Researcher: The only tryptophan in our target, a lipocalin-like protein from Spirosoma, lies in the site this nanobody covers.

The target sequence is: MKQYLSLVVATLFVISACKTNAPVPETDLTLGLTGVYPLTSYQSGAVVRPLPDGAYSMKFTTSRLDNTHLSAVLTVTETPGSFDVATYTFELTRGSTADSLVNVSVQGTPVGSMSARTMDVTVQWDGRTRRVKAAR

The starting nanobody is: EVQLVESGGGVVQPGGSLRLSCAASGSISDDYYMAWYRQAPGKQRELVALISSRGNTKSADSVKGRFTISRVNAKDTVYLQMNSLRPEDTALYYCYMFLFKDPKFSHYWGQGTLVTVSS

This is the structural model for those sequences.
Amino acid sequence: MKQYLSLVVATLFVISACKTNAPVPETDLTLGLTGVYPLTSYQSGAVVRPLPDGAYSMKFTTSRLDNTHLSAVLTVTETPGSFDVATYTFELTRGSTADSLVNVSVQGTPVGSMSARTMDVTVQWDGRTRRVKAAR
Amino acid sequence: EVQLVESGGGVVQPGGSLRLSCAASGSISDDYYMAWYRQAPGKQRELVALISSRGNTKSADSVKGRFTISRVNAKDTVYLQMNSLRPEDTALYYCYMFLFKDPKFSHYWGQGTLVTVSS
């Protein structure tokens, strides 16, 4: 597969899903992935809880670092105060599906996926691993 | 459910010190924050400092270097040591707890303890 066209990169990603092993094109995987993702749930151990919970809410704020990296700041808000809980560098790779999901890794470890509207990642803060989901 | 009881408020002169305490009781899981918030008359409530169940802390810029949050290893009690107090620190100080693992209720507030800084 690569019998085509790694050099027509901007159009190729629509025509063919990741064909593996070609030189990585200069595709900006961050397009549509910056901004605010309000969390809709978190999971700690066996407990899954919807968010917001009263005045308590969480969000990721993402910003572009380069074509394959986002800065992602996790923030807690208990109205009217807020504080940042953690900051991650999300390393993005193209998924094998055509559903607009990209794969997310942190420090080389896969943690989940995101799209323009959703996020589902398992991250660590305060020494604990938690799965969080977001939608906008 | 959790109950939070604050104590240690009072009247002090500018430059003085106070130590607030907040004792948490009830069903408390091992994954939480405790925090101090304050509300001065006519102002919005604001975060002062927080501490996680693992001991990680954060403080508002307005109190950095003057206030220290801590907790005792043995129990779910937190302290706010307030040094170099200023008139603008006058407020009702509230203890707060958020429980990441409580299946029924995730957050609790105390009733507040008043701190007045005046000469």
């Amino acid at each position: 597969m690569k019998q085509y066209l790694s050099l027509v990169v901007a159009t190729l990603f629509v025509i063919s899903a990741c064909k593996t092993n070609a030189p990585v094109p200069e595709t900006d995987l961050t397009l549509g992935l910056t901004g605010v993702y309000p969390l809709t749930s978190y999971q700690s151990g066996a407990v899954v809880r919807p968010l917001p919970d009263g005045a308590y809410s969480m969000k990721f704020t993402t910003s572009r670092l380069d074509n394959t990296h986002l800065s992602a700041v996790l923030t807690v808000t208990e109205t009217p105060g807020s504080f940042d809980v953690a900051t991650y560098t999300f390393e993005l790779t193209r998924g094998s599906t055509a559903d607009s999901l990209v794969n997310v890794s942190v420090q080389g470890t896969p943690v989940g996926s995101m799209s323009a509207r959703t996020m589902d990642v398992t991250v660590q803060w305060d020494g604990r691993t938690r799965r969080v989901k977001a939608a906008r | 459910e959790v109950q939070l009881v604050e104590s240690g408020g009072g009247v002090v002169q500018p430059g003085g010190s106070l130590r607030l305490s907040c004792a948490a009781s009830g069903s408390i899981s091992d994954d939480y924050y405790m925090a101090w918030y304050r509300q001065a008359p006519g102002k919005q409530r604001e975060l002062v400092a927080l501490i996680s169940s693992r001991g990680n802390t954060k403080s508002a810029d307005s109190v950095k270097g003057r206030f220290t949050i801590s907790r005792v290893n043995a129990k779910d009690t937190v302290y706010l040591q307030m040094n170099s107090l200023r008139p603008e620190d006058t407020a009702l100080y509230y203890c707060y707890m958020f429980l990441f693992k409580d299946p029924k209720f995730s957050h609790y507030w105390g009733q507040g303890t008043l701190v007045t800084v005046s000469s």

What surrounds that tryptophan?

Modeller: Trp125 belongs to a group of aromatic and hydrophobic strand residues, with Tyr42, Met58, Val76, Phe83 and Val85. The target also offers Arg128 and Arg130, and loops bearing Arg49, Tyr56, Glu78 and Asp126. Numbering runs sequentially along each chain, without an antibody scheme. Every structure and binding effect here is computed, not measured.

Researcher: If we make H107S in the binder's CDR3, do we lose affinity?

Modeller: No, we gain a great deal, by prediction. His107 only grazes the target's Asp53 and Glu78. Serine hydrogen-bonds to Tyr56 and Glu78, and its backbone bonds to Tyr56 too. A small hydroxyl side chain seems to fit where the ring cannot engage. This mutant becomes the working design.

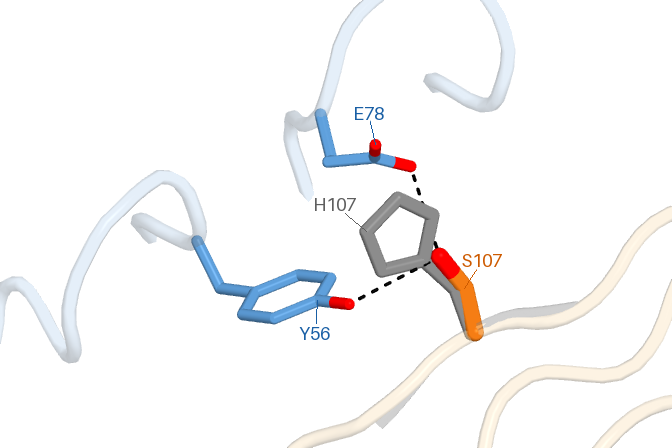
H107S beside target Tyr56 and Glu78, with the old binder laid onto the new pose, the old side chain gray, the new one orange and target residues blue. Dashes in these pictures mark polar contacts in a single prediction; the text goes by what most predictions agree on, which may be fewer bonds.

Researcher: How would you characterise the impact of S107T on the bound state?

Modeller: It is strongly destabilised in the model. Threonine touches Tyr56 and Glu78 but loses serine's hydrogen bonds to them. Its extra methyl group probably keeps the hydroxyl from lining up, so we retain serine.

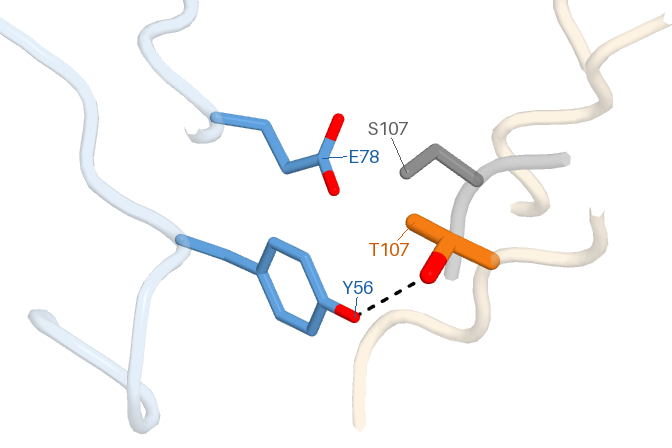
S107T with target Tyr56 and Glu78.

Researcher: If you tried F100V in CDR3, what would you anticipate?

Modeller: A steep predicted decline. The binder's Phe100 lies against Tyr42, Met58, Val76, Val85 and Trp125, and with valine no reliable complex emerges. Valine is presumably too short to span that hydrophobic surface. Phenylalanine stays.

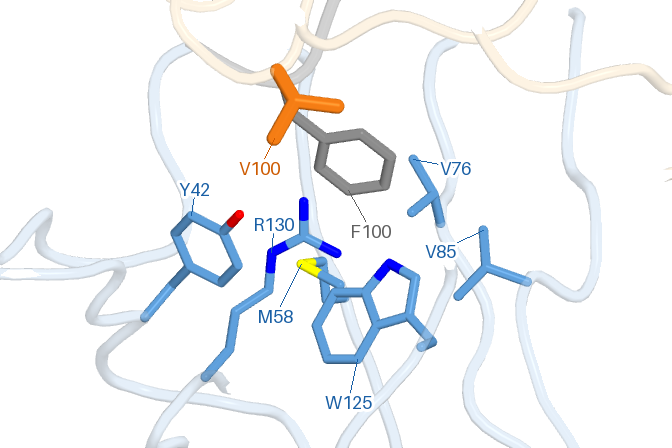
F100V among target Tyr42, Met58, Val76, Val85, Trp125 and Arg130.

Researcher: Would the binder bind better or worse after K101G and F105W, both in CDR3?

Modeller: Better, the model says. Neither lysine nor glycine at 101 holds a steady contact. Trp105 covers the same Tyr42, Leu51, Tyr56 and Met58 as phenylalanine, giving up a backbone bond to Asp53, while the binder's Tyr96 gains a hydrogen bond to Glu78. The larger ring may cover that patch more fully, but neither replacement can take the credit alone. Both enter the working design.

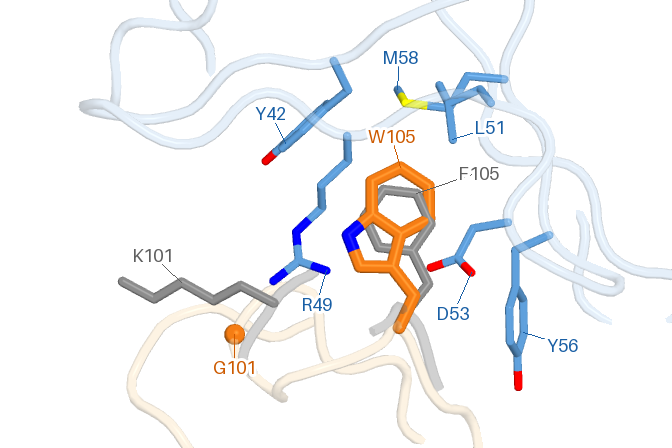
F105W and K101G with target Tyr42, Arg49, Leu51, Asp53, Tyr56 and Met58.

Researcher: What happens to binding with S52E in CDR2 plus G101P?

Modeller: It likely drops sharply. Ser52 hydrogen-bonds to the target's Asp126, whereas glutamate brings a negative charge up against it, and the binder's Asn56 loses its own bond to that aspartate. Pro101 gains contact with Tyr42 and Arg49. I suspect repulsion, though the pair cannot establish that. Neither is adopted.

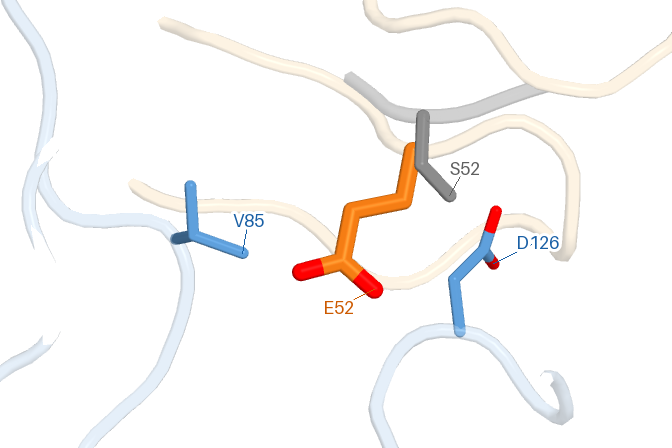
S52E near target Val85 and Asp126.

Researcher: If we combine S52E with D102P in CDR3, do we lose affinity?

Modeller: Yes, predicted affinity falls a long way. Asp102 only brushes the target's Arg49, and proline there has no steady partner. Glu52 again faces Asp126, and the bond from Asn56 again disappears. The working design is unchanged.

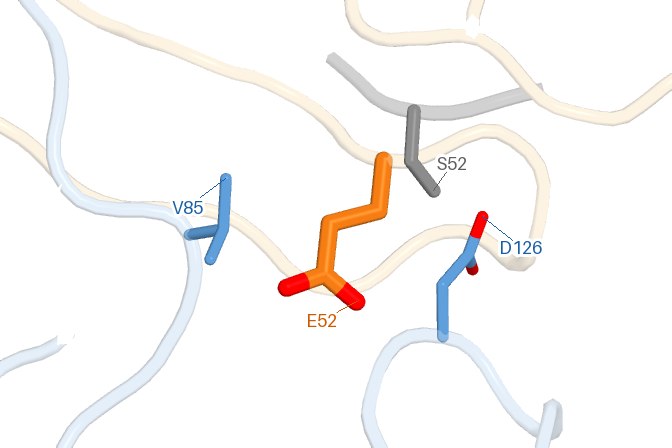
S52E with target Val85 and Asp126.

Researcher: How is the bound state affected by S52E with K58R, also in CDR2?

Modeller: It is destabilised in the prediction, though less severely than with those two pairs. The like charges still meet at Asp126, and Arg58 exchanges lysine's salt bridge to Asp84 for a hydrogen bond to that residue's backbone. We leave this pair aside.

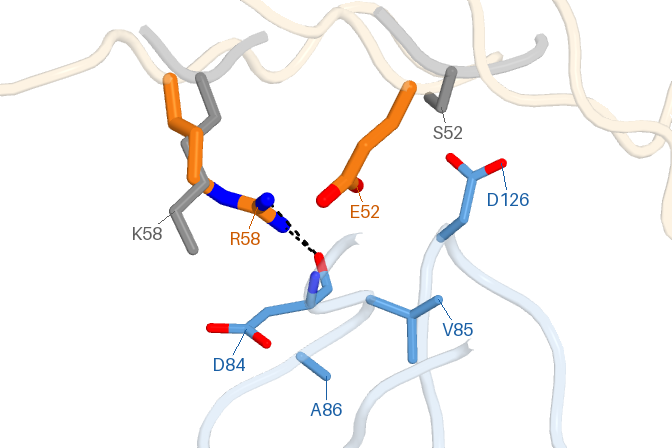
S52E and K58R with target Asp84, Val85, Ala86 and Asp126.

Researcher: What would you anticipate from K58R alone?

Modeller: Essentially no change in predicted binding. Arginine rests against Asp84 and bonds to its backbone, so the salt bridge appears replaceable. With nothing gained, we keep lysine.

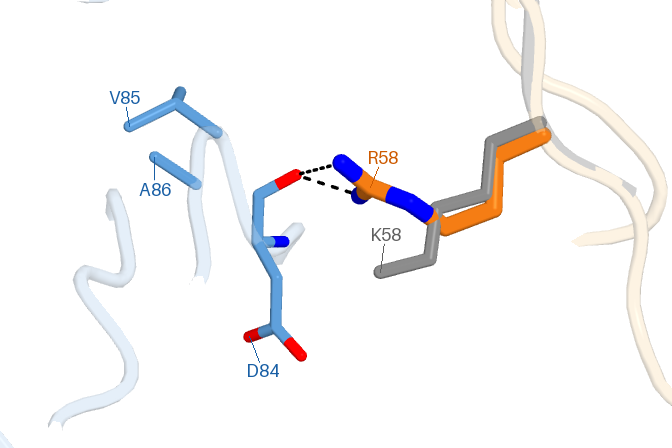
K58R beside target Asp84, Val85 and Ala86.

Researcher: Would binding be better or worse after S52E alone?

Modeller: Much worse, by prediction, so this replacement suffices for a large loss. Serine's bond to Asp126 goes, as do those from the binder's Asn56 and Arg54. The aspartate evidently suits hydrogen-bond donors, and a second carboxylate seems to disrupt them. The contacts don't explain the milder loss alongside K58R. Ser52 remains.

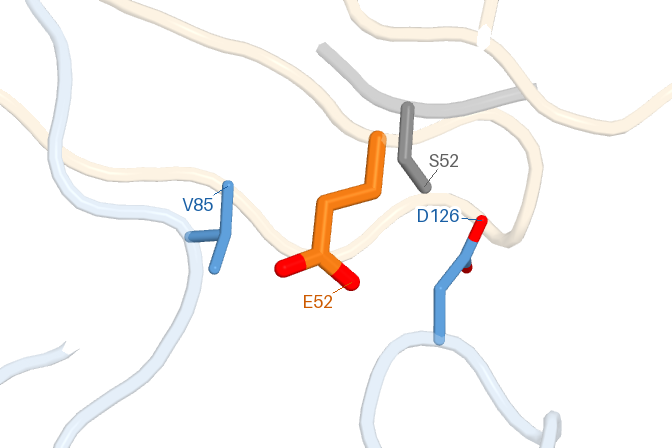
S52E alongside target Val85 and Asp126.

Researcher: What happens to binding in the mutant with F100Y and S106I in CDR3?

Modeller: It likely goes far down. Phe100 nestles against Tyr42, Val76 and Trp125, but tyrosine only skims Tyr42, Trp125, Asp126 and Arg130. Position 106 hardly reaches Tyr56 with either side chain. A hydroxyl may be unwelcome in the hydrophobic patch, although isoleucine could contribute. We take neither.

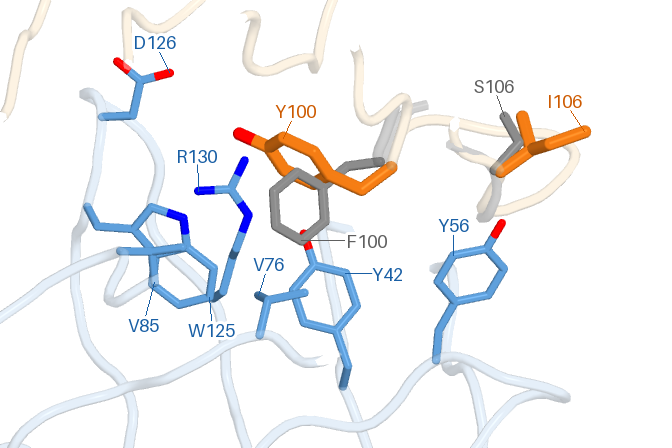
F100Y and S106I with target Tyr42, Tyr56, Val76, Val85, Trp125, Asp126 and Arg130.

Researcher: If we make K58I together with F98P in CDR3, do we lose affinity?

Modeller: Yes, heavily by prediction, and the binder finds no dependable placement. Isoleucine cannot form Lys58's salt bridge to Asp84, while proline removes the ring that Phe98 sets against Tyr56, Val76 and Phe83 and may distort the backbone. Either could be responsible, and both are dropped.

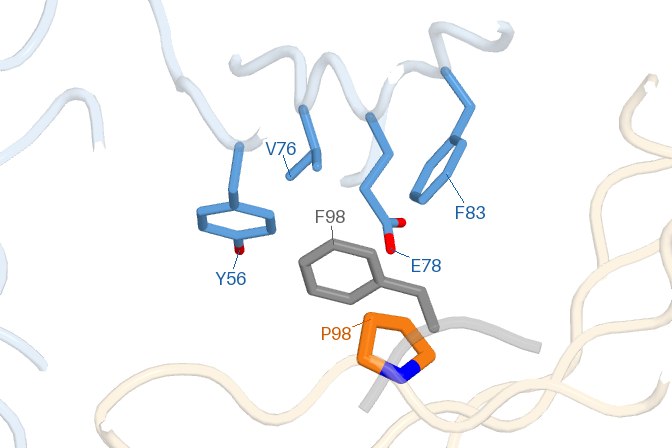
F98P with target Tyr56, Val76, Glu78 and Phe83.

Researcher: How would you characterise the impact of Y33V in CDR1 with G101P?

Modeller: The modelled bound state is stabilised. Val33 keeps tyrosine's contacts with Phe83 and Trp125 but lets go of Val85. Pro101 meets Tyr42 and Arg49, where glycine has no steady contact, and the binder's Ser52 now reaches Trp125. Valine may let CDR2 settle closer and proline may stiffen CDR3, but their shares are unresolved. This is the new working design.

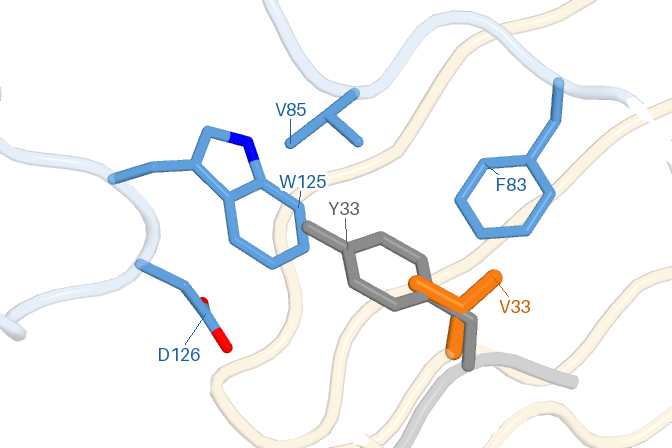
Y33V with target Phe83, Val85, Trp125 and Asp126.

Researcher: If you tried V33Y with P103E in CDR3, what would you anticipate?

Modeller: A large decline in computed binding. Tyr33 touches Val85 in place of Trp125, Ser52 also leaves Trp125, and the binder's Arg54 loses hydrogen bonds to Asp126 and Gly127. Glu103 preserves proline's backbone bond to Arg49, so any harm there might come from loosening the loop. We adopt neither.

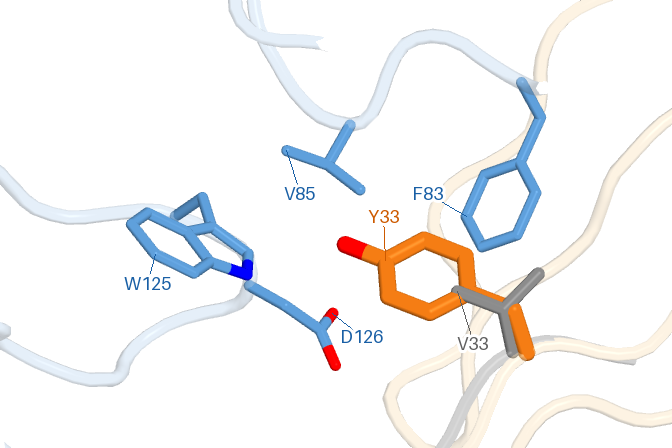
V33Y with target Phe83, Val85, Trp125 and Asp126.

Researcher: Would the binder bind better or worse after R54G in CDR2 and W105F?

Modeller: Neither, it should be similar. Gly54 gives up arginine's hydrogen bonds to Asp126 and Gly127 and scarcely reaches that loop. Phe105 keeps tryptophan's partners and adds Arg49. Unless the effects cancel, neither original side chain is essential. The working design stands.

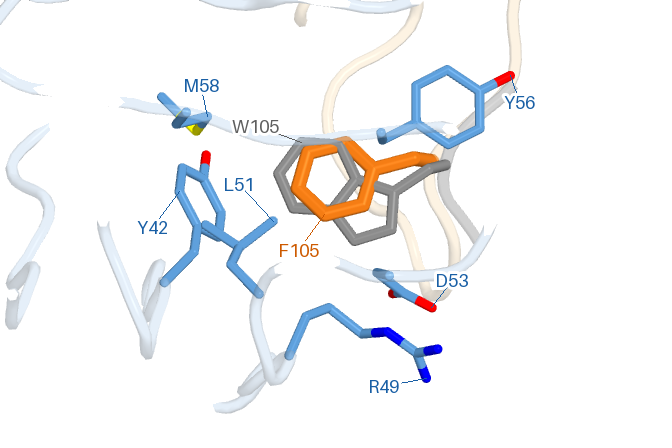
W105F with target Tyr42, Arg49, Leu51, Asp53, Tyr56 and Met58.

Researcher: What happens to binding with D31W in CDR1 and P103Q?

Modeller: It likely falls greatly, as the model cannot place this mutant with confidence. Asp31, despite lying near Asp126, forms salt bridges with the target's Arg128 and Arg130, which a bulky neutral tryptophan cannot do. Pro103, whose backbone bonds to Arg49, is also replaced, so the cause is uncertain. Both originals stay.

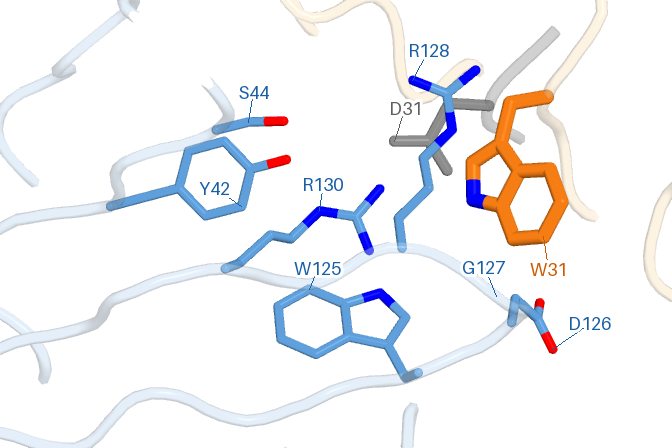
D31W with target Tyr42, Ser44, Trp125, Asp126, Gly127, Arg128 and Arg130.

Researcher: If we make V33Y and W105F, do we lose affinity?

Modeller: No, predicted affinity is about level. Tyr33 contacts Phe83, Val85 and Trp125, and Phe105 trades Met58 for Arg49. Tyrosine is therefore tolerable at 33 in this setting, which shifts suspicion for the V33Y and P103E loss towards P103E, without proving it. The working design carries on.

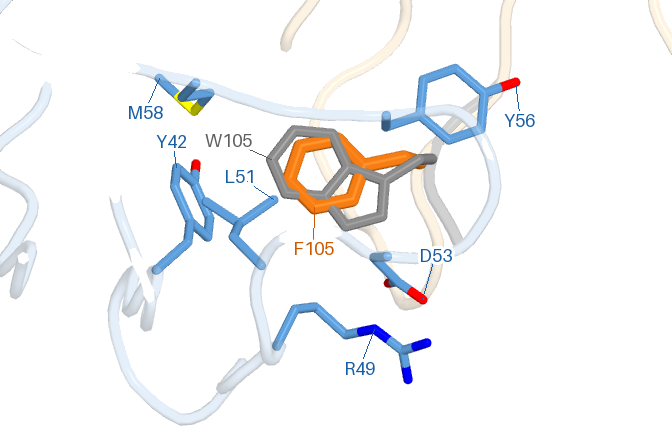
W105F among target Tyr42, Arg49, Leu51, Asp53, Tyr56 and Met58.

Researcher: How does the bound state respond to R54K with F98E?

Modeller: It is greatly destabilised in the prediction, with no trustworthy binding geometry. Lysine preserves the charge of Arg54 beside Asp126 and Gly127, and even glycine is tolerated there in another pair. Glutamate at 98, however, offers a charge to Tyr56, Val76 and Phe83 in place of a ring. That is the likelier cause, and we keep neither.

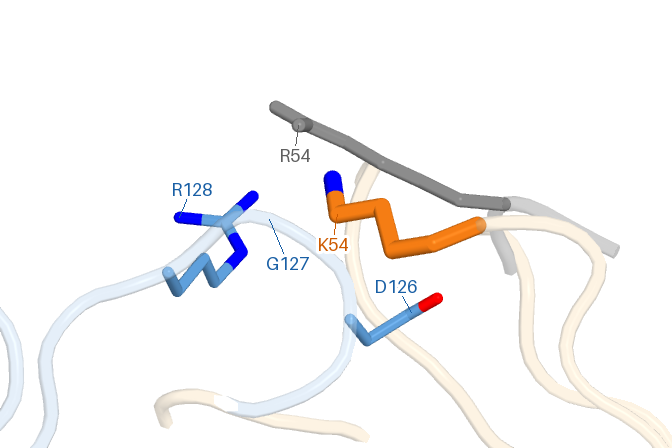
R54K near target Asp126, Gly127 and Arg128, with the mutant laid onto the earlier design's pose.

Researcher: What would you anticipate from P101Y with W105M?

Modeller: Essentially no change in expected binding. Tyr101 keeps proline's contact with Arg49 and swaps Tyr42 for Val47. Met105 still lies against Tyr42, Leu51 and Tyr56, losing Met58 but bonding to Asp53 through its backbone. A flexible hydrophobic side chain seems adequate there. The working design stays as it is.

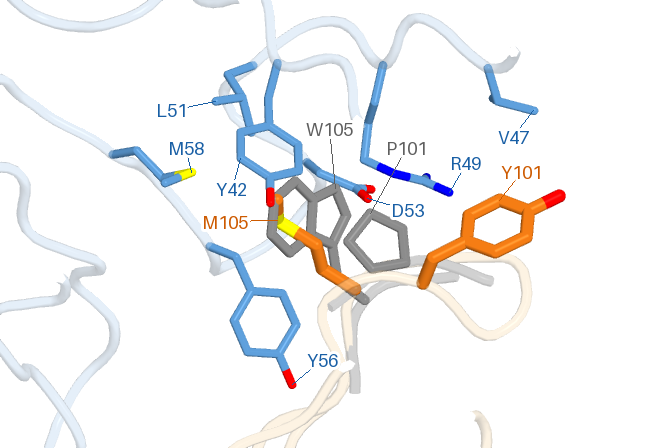
W105M and P101Y with target Tyr42, Val47, Arg49, Leu51, Asp53, Tyr56 and Met58.

Researcher: Which design comes out best overall?

Modeller: The one carrying Y33V, K101P, F105W and H107S relative to the start. It is predicted to bind far better than the starting nanobody, with a confidently modelled interface.

Its sequence is: EVQLVESGGGVVQPGGSLRLSCAASGSISDDYVMAWYRQAPGKQRELVALISSRGNTKSADSVKGRFTISRVNAKDTVYLQMNSLRPEDTALYYCYMFLFPDPKWSSYWGQGTLVTVSS

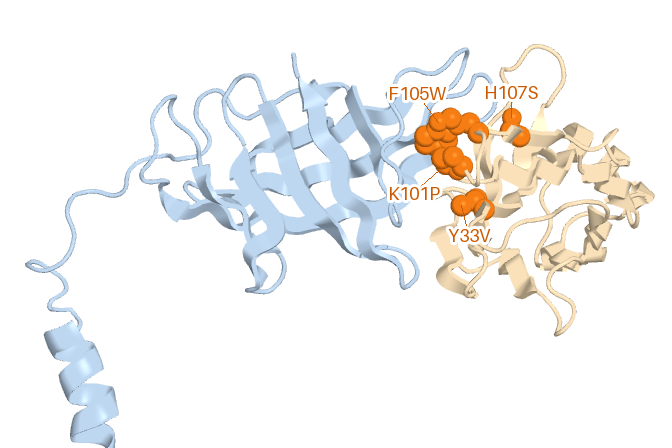
The whole final complex, with the target pale blue, the binder pale orange and the side chains that differ from the start shown as orange spheres.

Researcher: So what does this target want from a binder?

Modeller: The predictions favour a hydrophobic centre with well-fitted polar partners around it. Single replacements give the clearest evidence, for three binder positions. Phe100 suits the surface around Tyr42 and Trp125, where valine fares badly. Ser107 bonds to Tyr56 and Glu78, and both histidine and threonine do much worse. Ser52 suits Asp126, where an acidic partner should be avoided.

Paired replacements suggest, less firmly, keeping Phe98 against Tyr56, Val76 and Phe83, Asp31 opposite Arg128 and Arg130, and Pro103 beside Arg49. There appears to be more freedom elsewhere in the binder: tryptophan, phenylalanine or methionine at 105, valine or tyrosine at 33, proline or tyrosine at 101, arginine or glycine at 54, and lysine or arginine at 58. At the central phenylalanines, the predictions argue against anything smaller, more polar or charged.